Mutations in a minibinder against a UspA domain-containing protein

The target is a UspA domain-containing protein.

Target sequence: MSILVGYVPTPVGEAAVRAAVEEASLREEPLLVVNSVREGALADPTVASDDDLRRVTDAAAAAGVDCTVLQPSHRSDLAEEILDLAREHDVSRIVIGLRQRTQVGKFIMGSHAQRILLQADRPVLAVKAPDAHL

Starting minibinder sequence: SEEEELEALYKSPYYYDTAERVADNLFDDFRKEKGIKEDDPGYEKIKKPFVAYQIREILKKFIRNGIYVPADGEKPLLR

All structures and effects on binding described here are computed predictions, plausible perhaps, but not measured.

Trial 1. What happens when V22I lengthens a hydrophobic side chain in the binder's second helix? Prediction: the mutation is beneficial. Val22 rests against the target's Met109, Gln114 and Leu118, and isoleucine keeps these neighbours while also reaching Leu117. Its extra carbon probably fills this largely nonpolar patch more completely. Elsewhere, binder Lys75 gains a salt bridge with target Glu22. V22I is carried forward, and this variant becomes the working design.

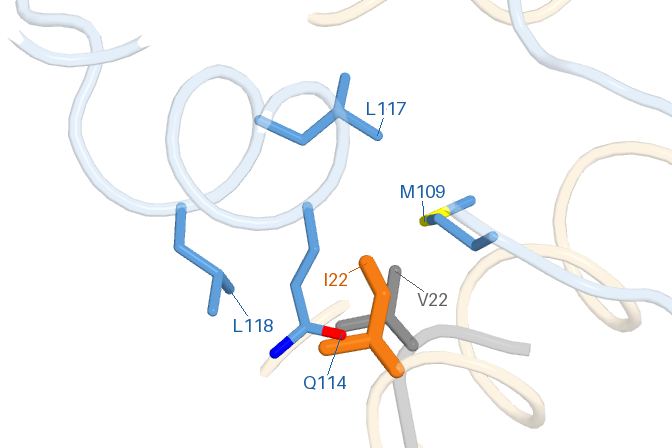
V22I, with the old side chain in gray, the new one in orange, and target Met109, Gln114, Leu117 and Leu118 in blue. Dashes in these pictures mark polar contacts in a single prediction; the discussion ignores those that don't recur across predictions.

Trial 2. Does it matter where a side chain branches, as with I67L in the binder's strand? Prediction: the effect is neutral. Ile67 contacts target Val124, while leucine touches Leu117 and Ala126 as well. Binder Thr18 also meets target Phe107, and binder Lys61 forms a hydrogen bond to the backbone of target Ala120, but the salt bridge from Lys75 to target Glu22 disappears. Wider contact does not necessarily make a better design, and the working design keeps Ile67.

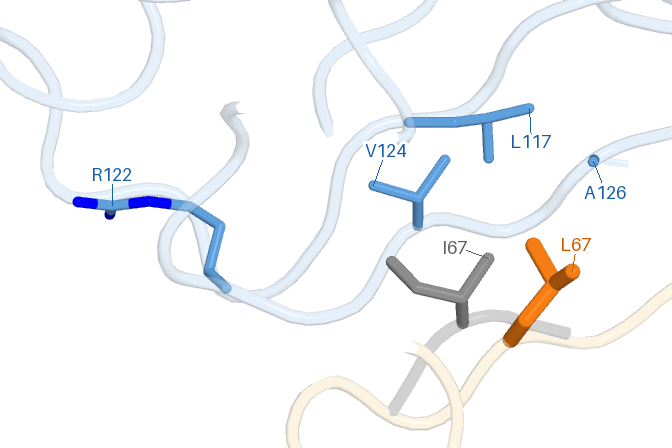
I67L, shown with target Leu117, Arg122, Val124 and Ala126.

Trial 3. What does P70I do, further along the same strand? Prediction: a gain. Pro70 lies against target Leu125. Isoleucine keeps that contact, adds target Val127, and makes backbone hydrogen bonds with target Ala126 and Lys128. Proline has no amide hydrogen to donate, so replacing it probably lets the binder's strand pair further along the target's. Just beyond, binder Asp72 now touches target Ala15, forms a salt bridge with Arg18 and pairs with the backbone of Lys128, although binder Asn65 loses its hydrogen bond to the backbone of target Ala120. P70I joins the working design.

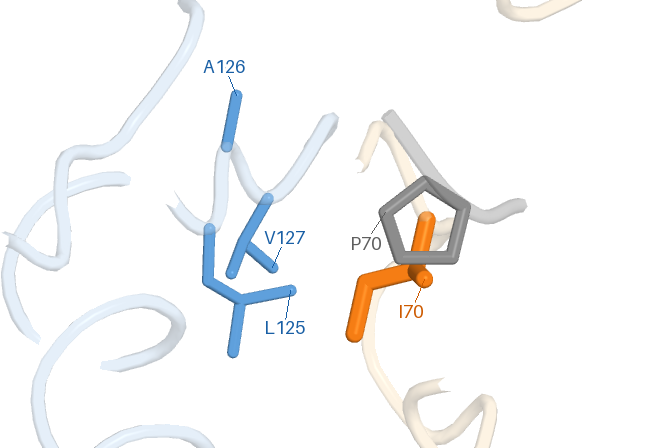
P70I beside target Leu125, Ala126 and Val127.

Trial 4. How does the design fare when R21A cuts a long, charged side chain in the second helix down to a methyl group? Prediction: binding is expected to improve. In the working design, Arg21 leans on target Phe107 and Met109 and donates a hydrogen bond to the backbone of Phe107. Alanine gives up that bond but still touches both residues, and binder Asn25 gains a hydrogen bond to the backbone of target Met109. A smaller side chain may let the helix settle more comfortably against this target loop. R21A is kept.

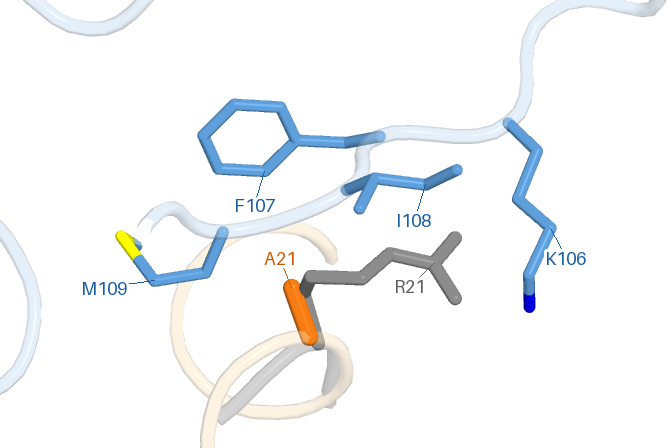
R21A with target Lys106, Phe107, Ile108 and Met109.

Trial 5. What if A21F places an aromatic ring beside those hydrophobic target residues? Prediction: the mutation is deleterious. Phenylalanine retains alanine's contacts with target Phe107 and Met109 and adds Ile108. Binder Tyr14 also comes against target Lys128, and binder Ile67 against target Leu117. However, Asn25 loses its hydrogen bond to the backbone of target Met109, a bond that is also missing just before arginine gives way to alanine. The ring suits its neighbours chemically, but its bulk may disturb the fit between helix and loop. Ala21 stays.

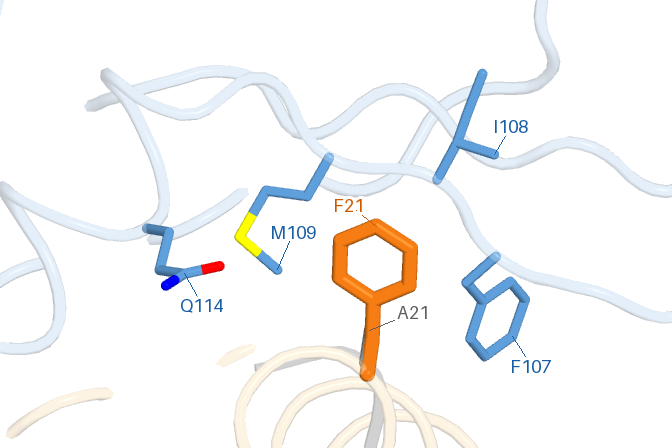
A21F among target Phe107, Ile108, Met109 and Gln114.

Trial 6. What comes of L77R, which puts a positive charge in a loop near the binder's C-terminus? Prediction: no appreciable change. Leu77 has no consistent partner on the target, and arginine only grazes target Glu23 and Arg27. Elsewhere, binder Tyr14 gains contact with target Lys128. With both an acid and a base nearby and no salt bridge formed, the new charge seems to have little to offer. The working design retains Leu77.

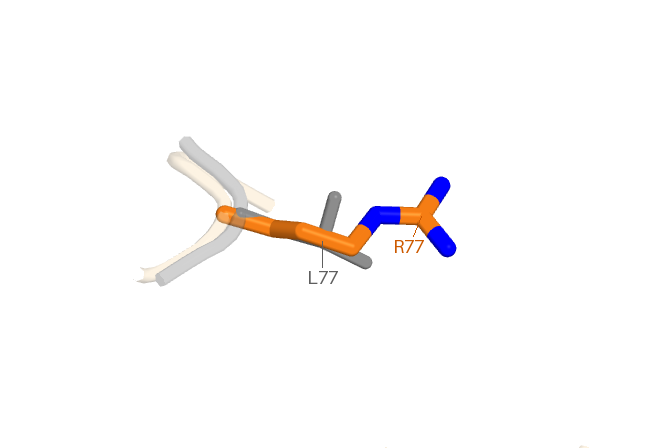
L77R, with no target residue near enough to be drawn.

Trial 7. Does the reach of an acidic side chain matter when D72E lengthens it, in the loop after the binder's strand? Prediction: the mutation is neutral. Glutamate does what aspartate does, touching target Ala15, forming a salt bridge with Arg18 and pairing with the backbone of Lys128. The site appears to accept either length, perhaps because the target's arginine is flexible enough to adjust. Asp72 remains.

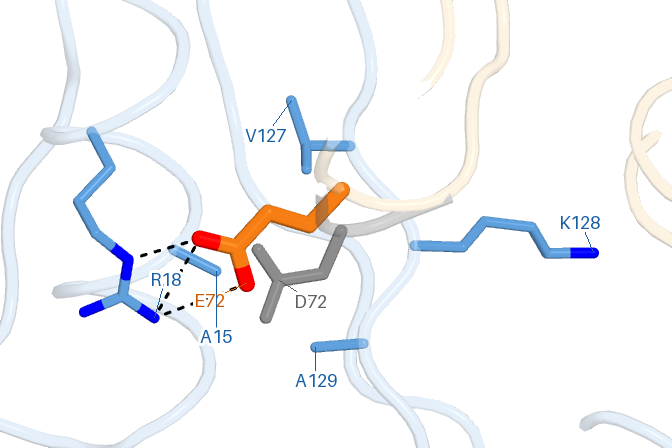
D72E with target Ala15, Arg18, Val127, Lys128 and Ala129.

Trial 8. How does a branched aliphatic side chain, introduced by A21I, compare with alanine in the second helix? Prediction: a loss. Like phenylalanine, isoleucine adds target Ile108 to the contacts with Phe107 and Met109, and again the hydrogen bond from binder Asn25 to the backbone of target Met109 disappears. Binder Thr18 also loses touch with target Phe107. Since differently shaped hydrophobic residues give the same result, bulk close to the target loop is a likely cause. The working design keeps Ala21.

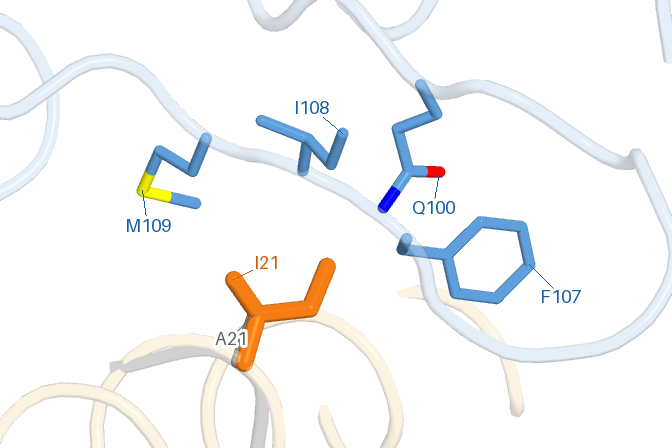
A21I next to target Gln100, Phe107, Ile108 and Met109.

Trial 9. What follows when P13K swaps a rigid residue for a flexible, charged one early in the second helix? Prediction: neither gain nor loss. Pro13 only brushes target Lys128, and lysine makes no lasting contact with the target at all. This position seems to lie at the margin of the interface, where neither side chain has much to do. The mutation is not carried forward.

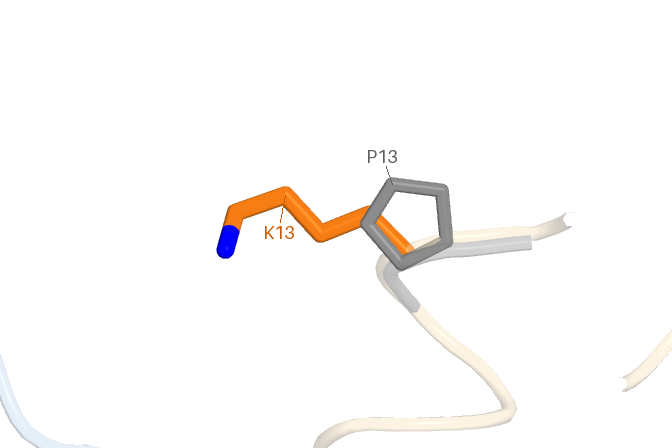
P13K on the binder, with no target residue close enough to appear.

Trial 10. What happens when I70A trims the side chain at this strand position? Prediction: the effect is neutral. Alanine loses isoleucine's contacts with target Leu125 and Val127, yet preserves the backbone hydrogen bonds with Ala126 and Lys128. This separates the side chain's contribution from the backbone's, and it suggests that the predicted gain from P70I comes mainly from removing proline and allowing the strands to pair. Ile70 stays in the working design.

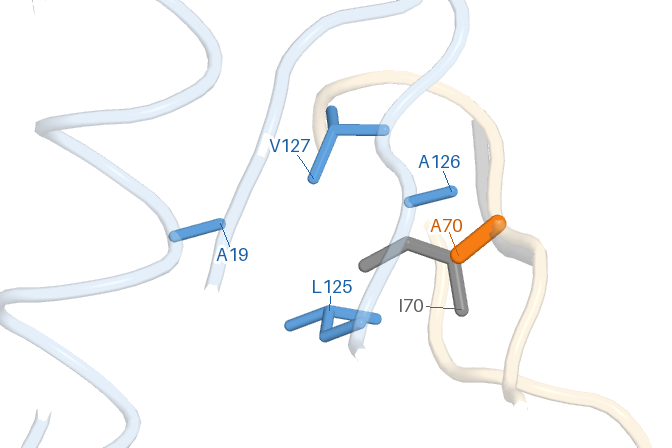
I70A, shown with target Ala19, Leu125, Ala126 and Val127.

Trial 11. How does the binder respond to N65Y, at the end of its third helix? Prediction: binding is expected to stay about the same. Asn65 has only glancing contact with target Ala120, Arg122 and Pro123. Tyrosine rests against target Asp121, and binder Lys61 gains a hydrogen bond to the backbone of target Ala120. A similar Lys61 bond accompanies the neutral I67L, so added contact with this target loop may count for little. Asn65 is retained.

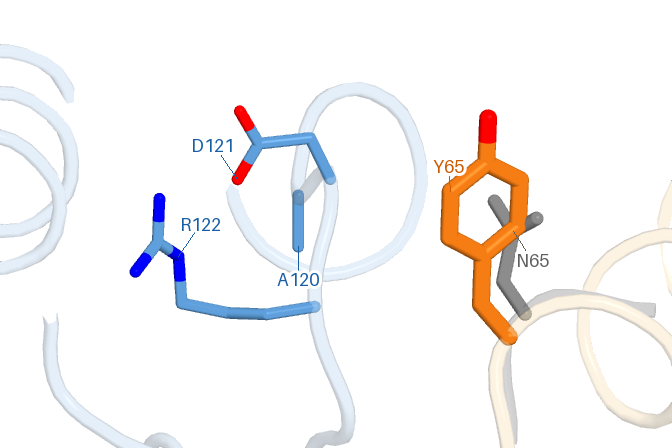
N65Y beside target Ala120, Asp121 and Arg122.

Trial 12. What is the effect of Y14P, which puts a proline next to Pro13 early in the second helix? Prediction: the effect is positive. Tyr14 makes a hydrogen bond through its backbone to target Lys128, whereas proline only skims that residue. Binder Thr18 loses its own hydrogen bond to Lys128, while binder Asp17 gains a salt bridge with it and binder Val69 comes against target Ala126. Proline is often well tolerated in the first turn of a helix, where its rigidity may help position the residues that follow, though the contacts alone do not single out a cause. Y14P enters the working design.

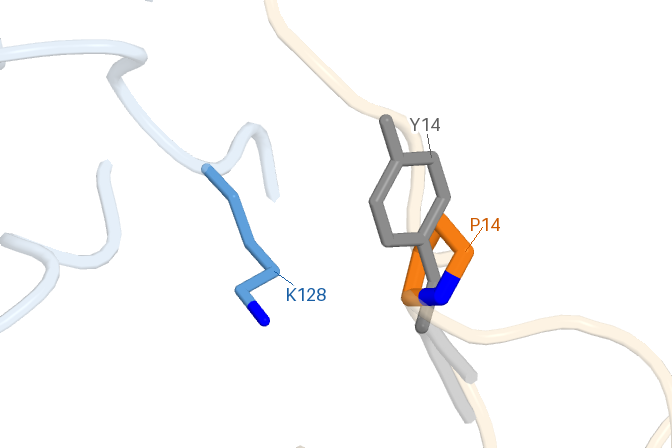
Y14P and target Lys128.

Trial 13. What if A21D brings a short, acidic side chain to the second helix? Prediction: the mutation is neutral. Aspartate keeps the contacts with target Phe107 and Met109 and forms a salt bridge with target Arg101, as does binder Glu20. Binder Ile22 picks up contact with target Leu117, and target Lys128 trades its salt bridge with Asp17 for a hydrogen bond with binder Thr18. Unlike phenylalanine and isoleucine, aspartate leaves the bond from Asn25 to the target backbone intact, which may be why it is tolerated. The working design continues with Ala21.

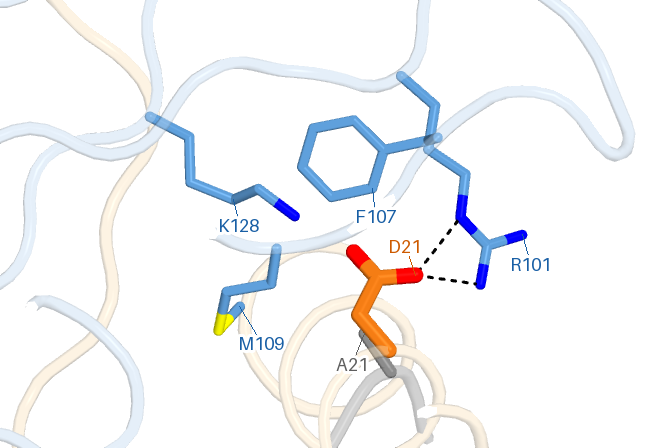
A21D with target Arg101, Phe107, Met109 and Lys128.

Trial 14. Does adding a hydroxyl group to the binder's strand through A71S change anything? Prediction: essentially no change. Alanine and serine both make only faint contact with target Val127 and Lys128. A hydroxyl generally needs a well-placed partner to contribute, and this one finds no hydrogen bond on the target. Ala71 stays.

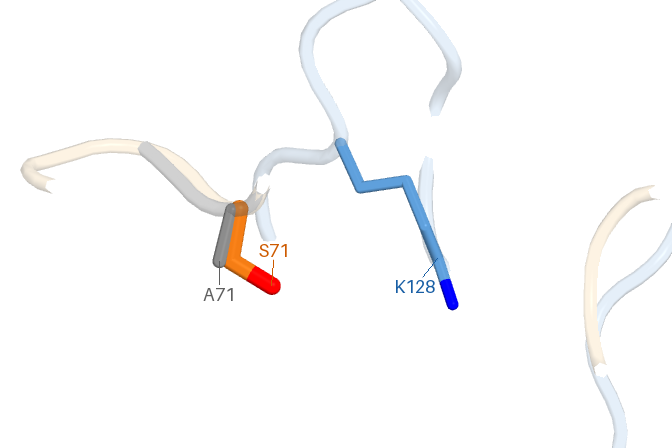
A71S near target Lys128.

Trial 15. What happens when K75R exchanges one positive side chain for another in the binder's C-terminal loop? Prediction: a neutral result. Lys75 forms a salt bridge with target Glu22, while arginine, despite having the same charge, only just reaches that residue. Exposed salt bridges often contribute little because water competes for both charges, and that may be the case here. The working design keeps Lys75.

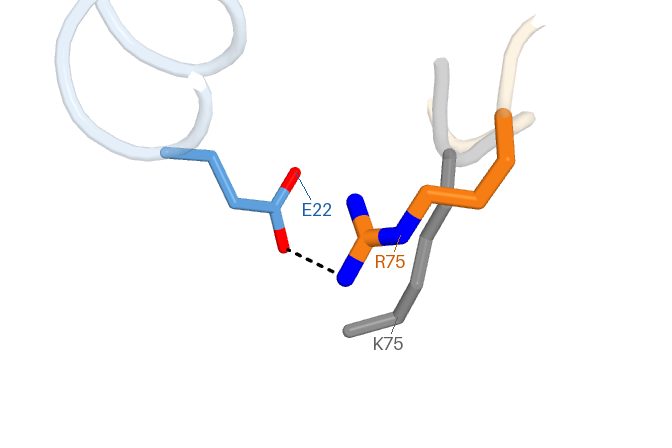
K75R with target Glu22.

Trial 16. How does the design fare when D17N removes a charge from the second helix while keeping a similar shape? Prediction: binding is expected to be much the same. The salt bridge between Asp17 and target Lys128 is lost, and asparagine has only light contact with target Phe107 and Lys128. The bridge therefore looks dispensable, and it is unlikely by itself to explain the predicted gain from Y14P. Asp17 remains.

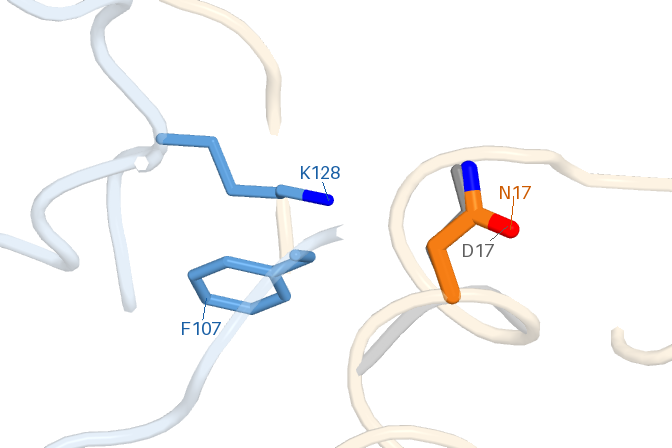
D17N beside target Phe107 and Lys128.

Trial 17. What does K75I do, replacing a charge in the C-terminal loop with a hydrophobic side chain? Prediction: the effect is neutral. The salt bridge with target Glu22 disappears, and isoleucine finds no stable contact in its place. Together with K75R, this suggests that the interface depends little on the side chain at binder position 75. Lys75 is retained.

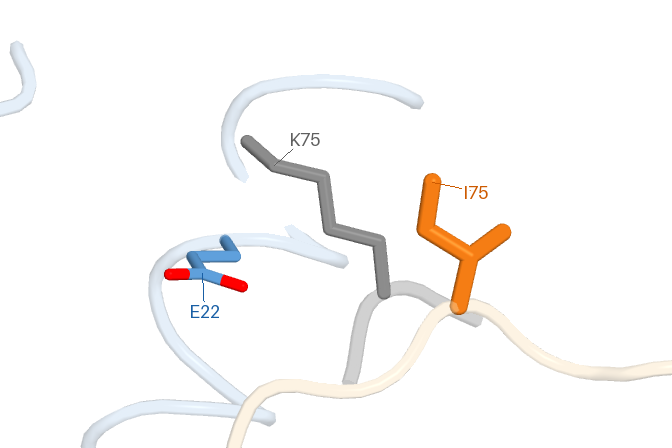
K75I, shown with target Glu22.

The best design overall carries V22I, P70I, R21A and Y14P. It shows a large predicted gain over the starting design, and its interface is modelled with confidence.

Final sequence: SEEEELEALYKSPPYYDTAEAIADNLFDDFRKEKGIKEDDPGYEKIKKPFVAYQIREILKKFIRNGIYVIADGEKPLLR

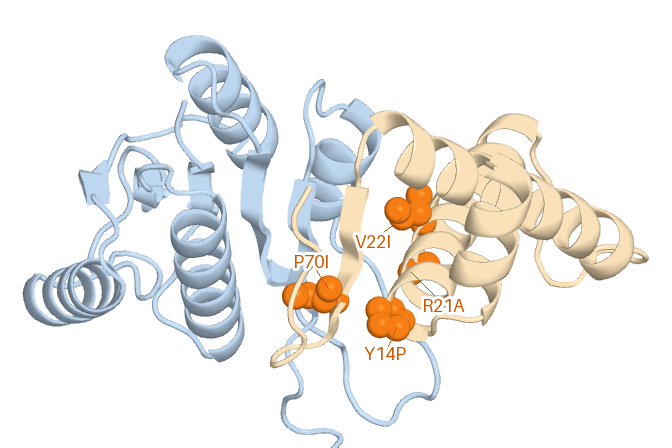
The whole final complex, with the target in pale blue, the binder in pale orange, and the side chains that differ from the start as orange spheres.

What, then, does this target want from a binder? The predictions favor a strand that pairs with the target's own, from Val124 to Lys128, through the backbones of binder Gly66, Tyr68, Ile70 and Asp72. Proline is best avoided at position 70, where isoleucine and alanine serve about equally. Position 67 accepts isoleucine or leucine against target Val124, and position 72 accepts either acidic residue opposite target Arg18.

The predictions also favor a helix fitted closely against target Phe107, Met109, Gln114 and Leu118. On the binder, isoleucine is preferred to valine at position 22, and proline to tyrosine at position 14. Position 21 does best with a compact residue, alanine or aspartate, which appears to leave Asn25 free to bond to the backbone of target Met109. Arginine, phenylalanine and isoleucine are the residues to avoid there, even though each makes contacts that alanine cannot.

The mutations tried at binder positions 13, 17, 65, 71, 75 and 77 make little predicted difference, including those that break salt bridges. What the predictions favor most is uninterrupted backbone pairing along the strand and side chains sized to fit along the helix.